# Fitting a nanobody to a nucleoside 2-deoxyribosyltransferase-like protein

This site asks a binder to cover aromatic and aliphatic side chains while accommodating the lysines, asparagines and backbone groups around them, which are costly to strip of water. The target is a nucleoside 2-deoxyribosyltransferase-like protein from Bacteroidota, and the binder is a 119-residue nanobody. All structures and effects on binding here are computational predictions, not measurements.

Target sequence: MKTKIYLAGGFKGGWHDIVIEKLGSDFICFNPQKHDLNDVEKYTSWDLYHVEKCDILFGYMSRDNPSGYGLALEIGYAKAMNKLIILVDERSEHDEVFKRYFSICQESANVAFDTLDEAIGYVKSFVI

Starting nanobody: QVQLQESGGGLVQPGGSLRLSCAASGFTFSSYDVSWVRQAPGEGREWVSTILGKDGKTYYADSVKGRFTIARDNVKNTLYLLMDSLKSDDTAVYYCARLDTENPLHTYWGQGTQVTVSS

Computed backbone of the complex, before any changes:
């Protein structure tokens, strides 16, 4: 059975596809960008269900993400479900106000990285 | 020199139990995240469990949660995997791995130990 990864974070920048391509076929990635649900009740149910079913939550707070509420909610749910939480936070080093408010998410993550490539490398090390 | 050596594999019946060991040397064992990973015949590798260096917290793949327990003895520099309620789907070669959050591409692996659950 392949390791299941939920890709949590904003939809800008195409990062979901980049992470999926670099991780390769050794993983099953749950990509909320691909469900094409526009009803908030439906996509919230889809997203939280897949957080529950993943092995690892891979969270990405990009520098240009205008929000953080969805990611913060998903990190909190993953923590309650005792999932391994890997976080890449590229925004906090450039926004001190955001850094202060996002610190609970940083502290809730189990492993944190400054770049996507570092986090991808760590996850790939689970399977070589 | 970093070295990891797994042992404790063998043949068990469904519902049985087994304890795997991973002897570690050449590094400060307590400082690193350490994992069990398995590979079934003809399949890719599957993450099983991790124990974190910083706080000793443990995490499990859903497929083994409630049945497997990861533990670390920092005095003996040994990682353990206690496997209960074994199923045929648990048949695999089991590897321990030292993960490195500062150099993720420099993960060290043991040679593996075979676990076979009879059908």
């Amino acid at each position: 059975m392949k390791t299941k990864i939920y890709l949590a974070g904003g939809f800008k920048g195409g990062w979901h596809d980049i992470v999926i391509e670099k991780l390769g076929s050794d993983f099953i990635c749950f990509n909320p960008q691909k469900h094409d649900l526009n009803d908030v009740e439906k996509y919230t149910s889809w997203d939280l269900y897949h957080v529950e079913k993943c092995d690892i939550l891979f969270g990405y707070m990009s520098r240009d993400n205008p929000s953080g509420y969805g990611l913060a909610l998903e990190i909190g749910y993953a923590k309650a479900m005792n999932k391994l939480i890997i976080l890449v936070d590229e925004r906090s080093e450039h926004d001190e106000v955001f850094k202060r408010y996002f610190s609970i998410c940083q502290e809730s993550a189990n492993v944190a990285f400054d770049t996507l490539d570092e986090a991808i490398g760590y996850v790939k090390s689970f399977v070589i | 020199q970093v070295q990891l050596q797994e042992s404790g594999g063998g043949l068990v019946q469904p519902g049985g139990s087994l304890r795997l060991s991973c002897a570690a040397s050449g590094f400060t064992f307590s400082s690193y995240d350490v994992s069990w990973v398995r590979q079934a015949p003809g399949e890719g590798r599957e993450w099983v469990s991790t124990i974190l260096g910083k706080d000793g917290k443990t995490y499990y793949a859903d497929s083994v949660k409630g049945r497997f327990t990861i533990a670390r003895d920092n005095v003996k520099n040994t990682l353990y995997l206690l496997m209960d309620s074994l199923k045929s789907d648990d048949t695999a070669v089991y590897y321990c791995a030292r993960l490195d959050t500062e150099n993720p591409l420099h993960t060290y692996w043991g040679q593996g130990t075979q676990v076979t659950v009879s059908s």

Numbering runs sequentially along each chain, without an antibody scheme. Every change is made in the binder, and each variant is built on and compared with the baseline, the best design so far.

## The loops facing target Asn110 and the C-terminal helix

The first variant changes Asp33 to Met in CDR1 and Lys54 to His in CDR2. Asp33 hydrogen-bonds to target Tyr122, and Lys54 to the backbone of target Asn110. The predicted interface is far less stable, and the binder has no reliable placement. Both hydrogen bonds are at risk, but the cost cannot be assigned to either change.

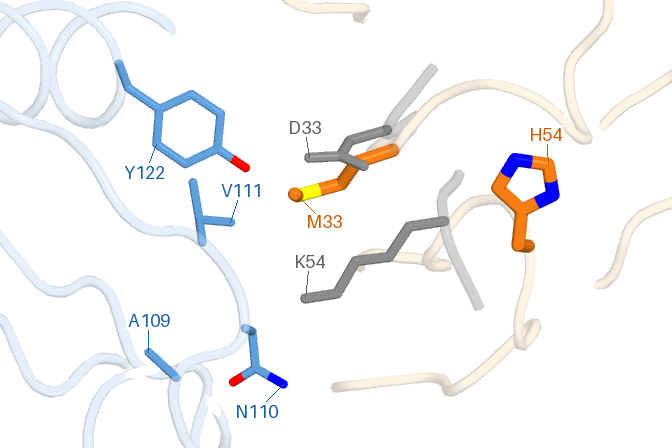
Asp33 to Met and Lys54 to His, with old side chains gray, new ones orange, and target Ala109, Asn110, Val111 and Tyr122 blue. Dashes in these pictures mark polar contacts in a single prediction; a bond that most other predictions lack is treated as absent in the text.

Leu52 to Asn comes with Thr107 to Ile in CDR3. Leu52 rests against target Asn110, and Thr107 against target Ser125. The pair is expected to yield a much looser binder. With no dependable structure, I can only suggest that Asn gives up nonpolar packing or that Ile crowds the helix.

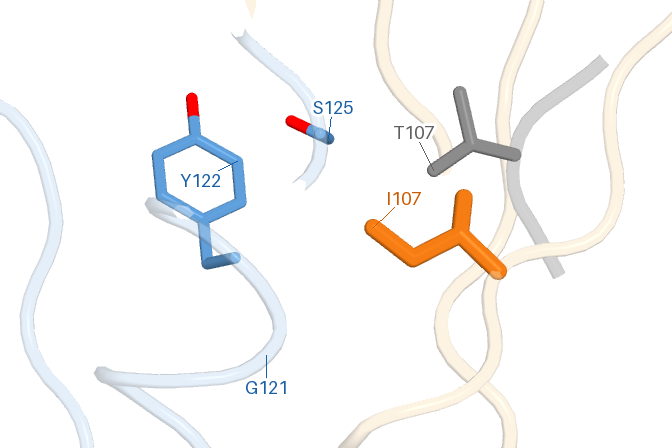
Thr107 to Ile, beside target Gly121, Tyr122 and Ser125.

Next, binder Asp55, which has no persistent target contact, goes to Gly, while Thr107, against target Ser125, goes to Leu. These substitutions sharply reduce predicted affinity, leaving the binding geometry uncertain. Gly may loosen CDR2, or Leu may fit poorly where a small polar residue sat.

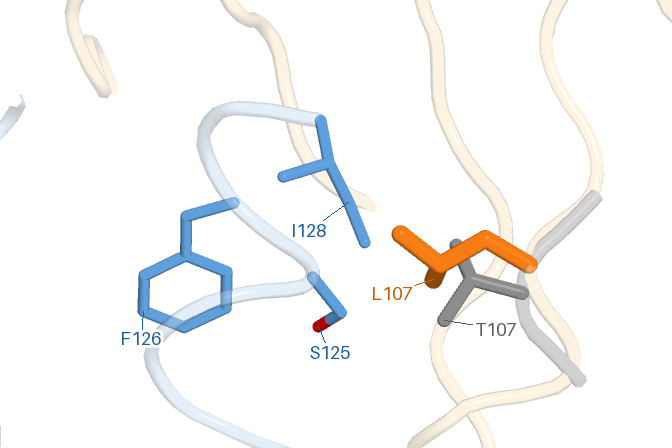
Thr107 to Leu, with target Ser125, Phe126 and Ile128.

Tyr59 to Glu is paired with Pro104 to Thr. Tyr59 lies across target Asn82, Lys83, Leu84 and Asn110, hydrogen-bonding to the last, and Pro104 touches target Glu118, Gly121 and Tyr122. The modelled interface is much less stable, with no trustworthy arrangement. Trading a broad ring for a carboxylate that prefers water is a plausible cause, though Thr104 may contribute.

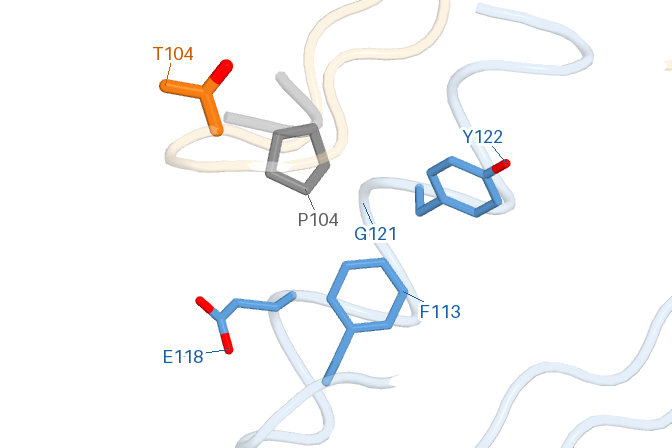
Pro104 to Thr, overlaid on the baseline pose near target Phe113, Glu118, Gly121 and Tyr122.

Another variant combines Phe29 to Val with Leu52 to Asn. Phe29 makes no lasting target contact, while Leu52 meets target Asn110. The prediction is a far looser binder that cannot be placed with confidence. Asn52 is now common to two setbacks, although shrinking Phe29 could also disturb the support beneath CDR1.

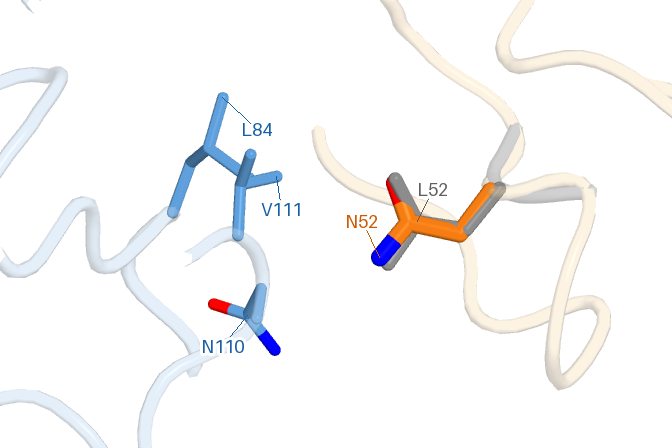
Leu52 to Asn, overlaid on the baseline pose near target Leu84, Asn110 and Val111.

Leu99 to Pro and Thr107 to Ile both alter CDR3, where Leu99 leans on target Tyr122 and Phe126 and Thr107 on target Ser125. Together they greatly reduce computed affinity, and no new contacts can be trusted. Proline restricts the backbone and removes an amide hydrogen, so it may distort the loop's base, while Ile107 remains suspect.

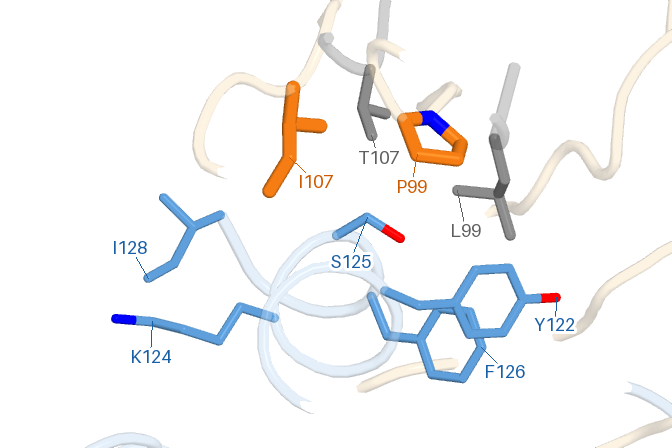
Leu99 to Pro and Thr107 to Ile, facing target Tyr122, Ser125, Phe126 and Ile128.

## The patch around target Leu84 and the flanks of CDR3

Tyr59 to Phe accompanies Pro104 to Asn. The tyrosine covers target Asn82, Lys83 and Leu84 and bonds to target Asn110, while the proline meets target Glu118, Gly121 and Tyr122. The interface is predicted to be far more stable, and both changes enter the baseline.

Phe59 keeps the ring's packing without the hydrogen bond, Asn104 has no regular target partner, and Thr107 gains a hydrogen bond to the backbone of target Ser125. The tyrosine hydroxyl thus looks dispensable, and removing proline may let CDR3 settle better, but the two effects are not separated.

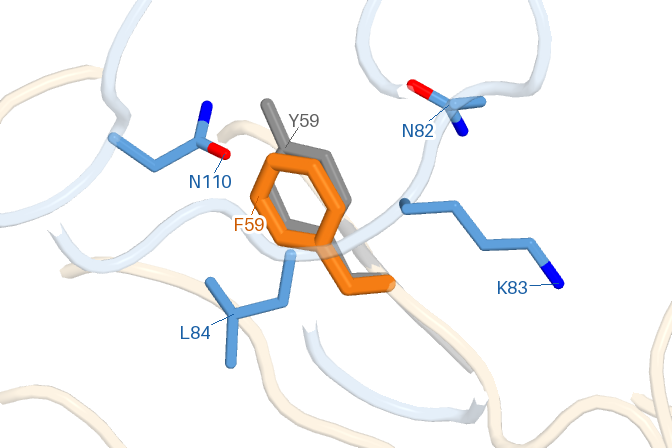
Tyr59 to Phe, against target Asn82, Lys83, Leu84 and Asn110.

From here, Phe59 goes to Thr and Thr107 to Asn. The ring covers the target's Leu84 patch, and Thr107 bonds to the backbone of target Ser125. This yields a much looser binder in the prediction, with no well-defined placement. Thr is probably too small to replace the ring, and Asn, though polar, may miss the geometry of the threonine's bond.

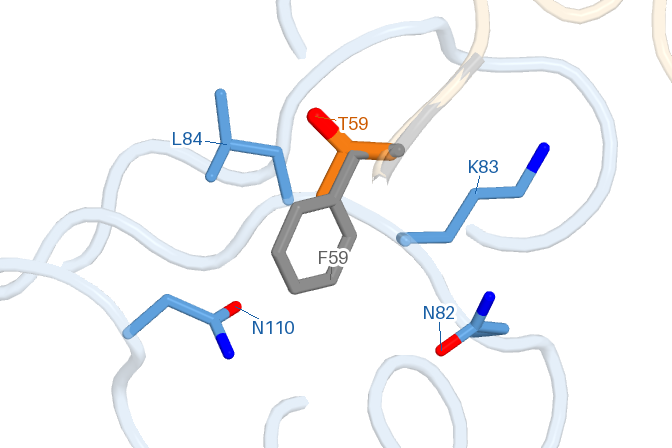
Phe59 to Thr, overlaid on the baseline pose at target Asn82, Lys83, Leu84 and Asn110.

Thr58 to Tyr is combined with Leu99 to Val. Thr58 has no consistent target contact, whereas Leu99 now touches target Tyr122, Ser125 and Phe126. The substitutions enhance predicted affinity, and both are carried forward. Val99 keeps the same partners and Tyr58 acquires none, so the contacts do not explain the gain.

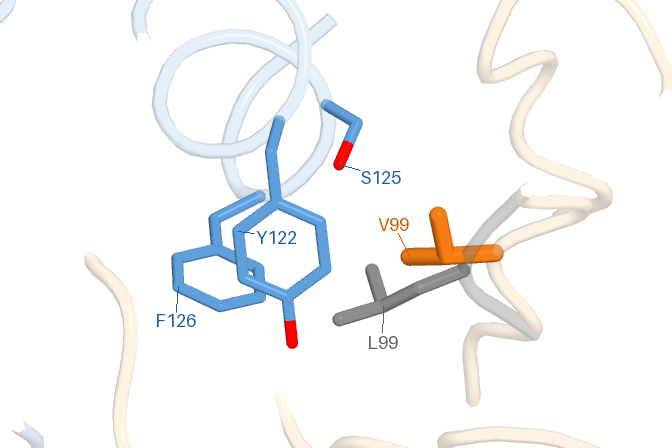
Leu99 to Val, beside target Tyr122, Ser125 and Phe126.

The next changes are Phe59 to Asp and Leu105 to Phe. Phe59 sits on the target's Leu84 patch, and in this baseline Leu105 lies over target Gly121 and Tyr122. The computed interface is far less stable and its geometry unresolved. Asp would put a charge against nonpolar surface, and a rigid ring at 105 may fit the helix poorly.

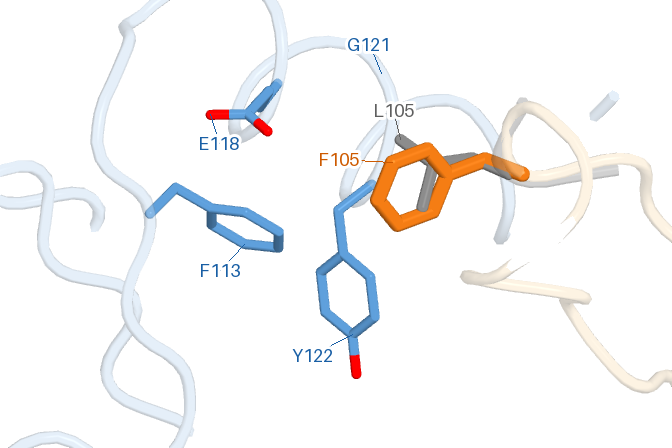
Leu105 to Phe, overlaid on the baseline pose near target Phe113, Glu118, Gly121 and Tyr122.

## The helix surface at target Gly121 and Tyr122

Leu52 to Ser comes with Leu105 to His. Leu52 currently contacts target Asn110 and Val111, and Leu105 covers target Gly121 and Tyr122. The expected result is a much looser binder, for which no convincing complex emerges. Both changes replace leucine with something more polar, so lost hydrophobic packing at either place could be responsible.

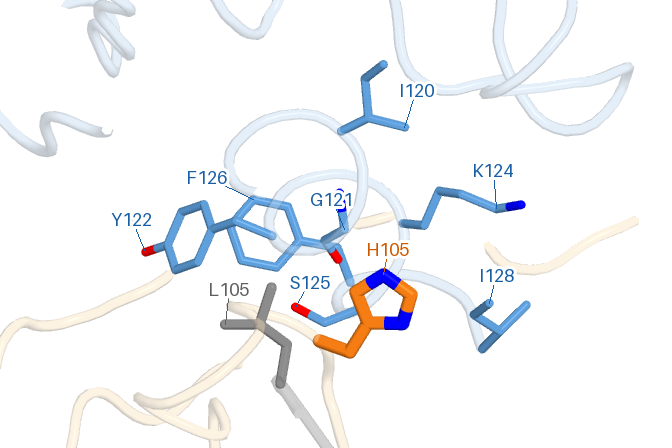
Leu105 to His, with target Gly121, Tyr122, Ser125 and their neighbours.

Glu102 to Thr and Asn104 to Pro alter two CDR3 residues that have no sustained target contact. The substitutions strongly reduce predicted affinity. Thr102 finds no partner, and Pro104 returns to target Gly121 and Tyr122, while Leu105 loses those same residues and binder Asp62 loses target Lys53.

I infer that proline reshapes the loop and displaces a more useful leucine contact. That agrees with the earlier gain when Pro104 was removed, although neither variant changes it alone.

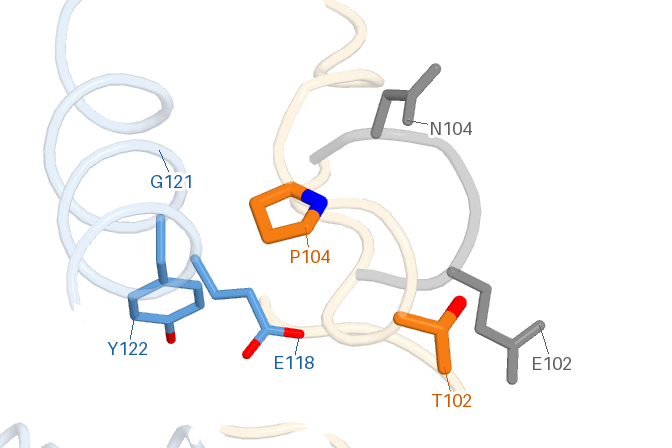
Asn104 to Pro and Glu102 to Thr near target Glu118, Gly121 and Tyr122, with the baseline overlaid on the variant's pose.

## Across the site, from target Leu84 to Phe126

Phe59 to Asn is paired with Thr107 to Arg. Phe59 covers the target's Leu84 patch, and Thr107 now bonds to the backbone of target Ser125 and Ile128. The modelled interface is much less stable, without a credible docking arrangement. Asn lacks the ring's broad face, and Arg is probably too long to reproduce threonine's close bonds.

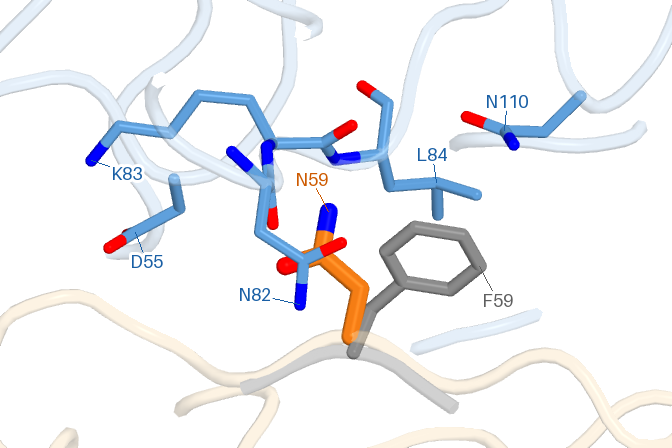
Phe59 to Asn, overlaid on the baseline pose near target Asp55, Asn82, Lys83, Leu84 and Asn110.

Leu52 to Asn is next combined with Val99 to Leu. Leu52 touches target Asn110 and Val111, and Val99 touches target Tyr122, Ser125 and Phe126. These changes are predicted to yield a far looser binder of uncertain orientation. Earlier baselines formed an interface with Leu99, so suspicion falls more on Asn52, though the reversal at 99 may add to the loss.

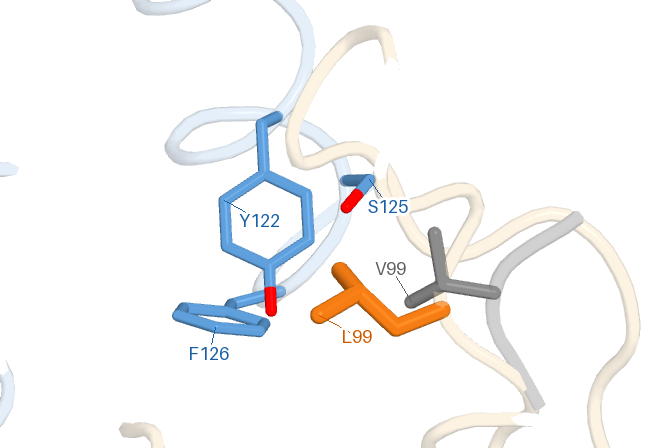
Val99 to Leu, overlaid on the baseline pose at target Tyr122, Ser125 and Phe126.

Phe59 to Tyr adds a hydroxyl to the ring on the target's Leu84 patch, while Thr107 to Ile replaces the residue bonded to the backbone of target Ser125 and Ile128. The pair greatly reduces computed affinity and leaves no reliable contacts to inspect. Tyr59 supported the starting interface, so Ile107, whose side chain cannot hydrogen-bond, seems the likelier disruption.

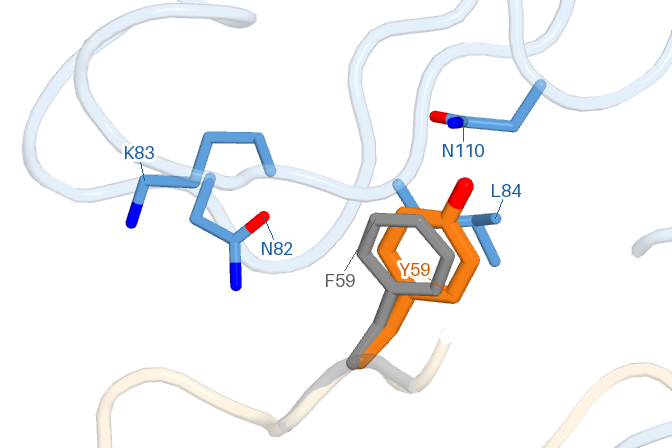
Phe59 to Tyr, overlaid on the baseline pose at target Asn82, Lys83, Leu84 and Asn110.

Asp33 to Met is paired with Tyr58 to Leu. Asp33 hydrogen-bonds to target Tyr122, and Tyr58 has no stable target partner. The predicted interface is more stable, and both changes are kept. Met33 lies against target Tyr122 and Phe126, which Val99 relinquishes, while Leu58 makes no regular contact. Binder Leu52 also takes over from Trp47 at target Leu84.

Flexible, nonpolar methionine plausibly suits the two rings, though Leu58 may help indirectly. The first variant's loss may therefore reflect His54, or the different surroundings Met33 had there.

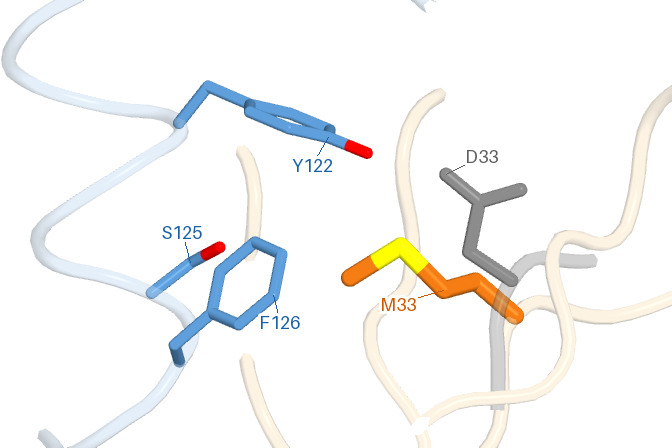
Asp33 to Met, beside target Tyr122, Ser125 and Phe126.

## The interface as a whole

This last variant is the best overall, with far better predicted binding than the start. It carries Asp33 to Met, Thr58 to Leu, Tyr59 to Phe, Leu99 to Val and Pro104 to Asn.

Final nanobody: QVQLQESGGGLVQPGGSLRLSCAASGFTFSSYMVSWVRQAPGEGREWVSTILGKDGKLFYADSVKGRFTIARDNVKNTLYLLMDSLKSDDTAVYYCARVDTENNLHTYWGQGTQVTVSS

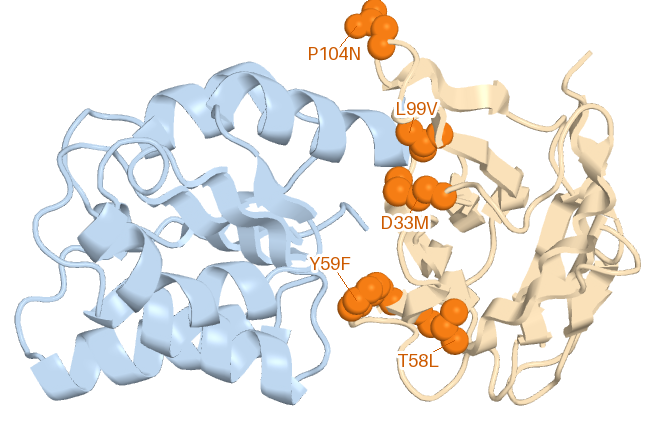
The final complex, with the target pale blue, the binder pale orange and side chains that differ from the start as orange spheres.

The predictions favor nonpolar cover over two patches, though paired changes make each positional preference an inference. Around target Leu84 and Asn110, they favor Phe at binder position 59 and Leu at 52. Along the target's C-terminal helix, they favor binder Met33 against target Tyr122 and Phe126, compact Val99 beside target Ser125, and Leu105 over target Gly121 and Tyr122. At the helix end, the binder's small, polar Thr107 supplies hydrogen bonds to the target backbone.

The binder's framework, never varied here, completes the interface. Trp47 contacts target Ile56 and Phe126, Trp109 covers target Val127 and Ile128, and Asp62 forms a salt bridge with target Lys83.

The predictions argue against small polar or acidic residues at binder position 59, polar ones at 52, rings at 105, anything bulkier than Thr at 107, and proline at 99 or 104.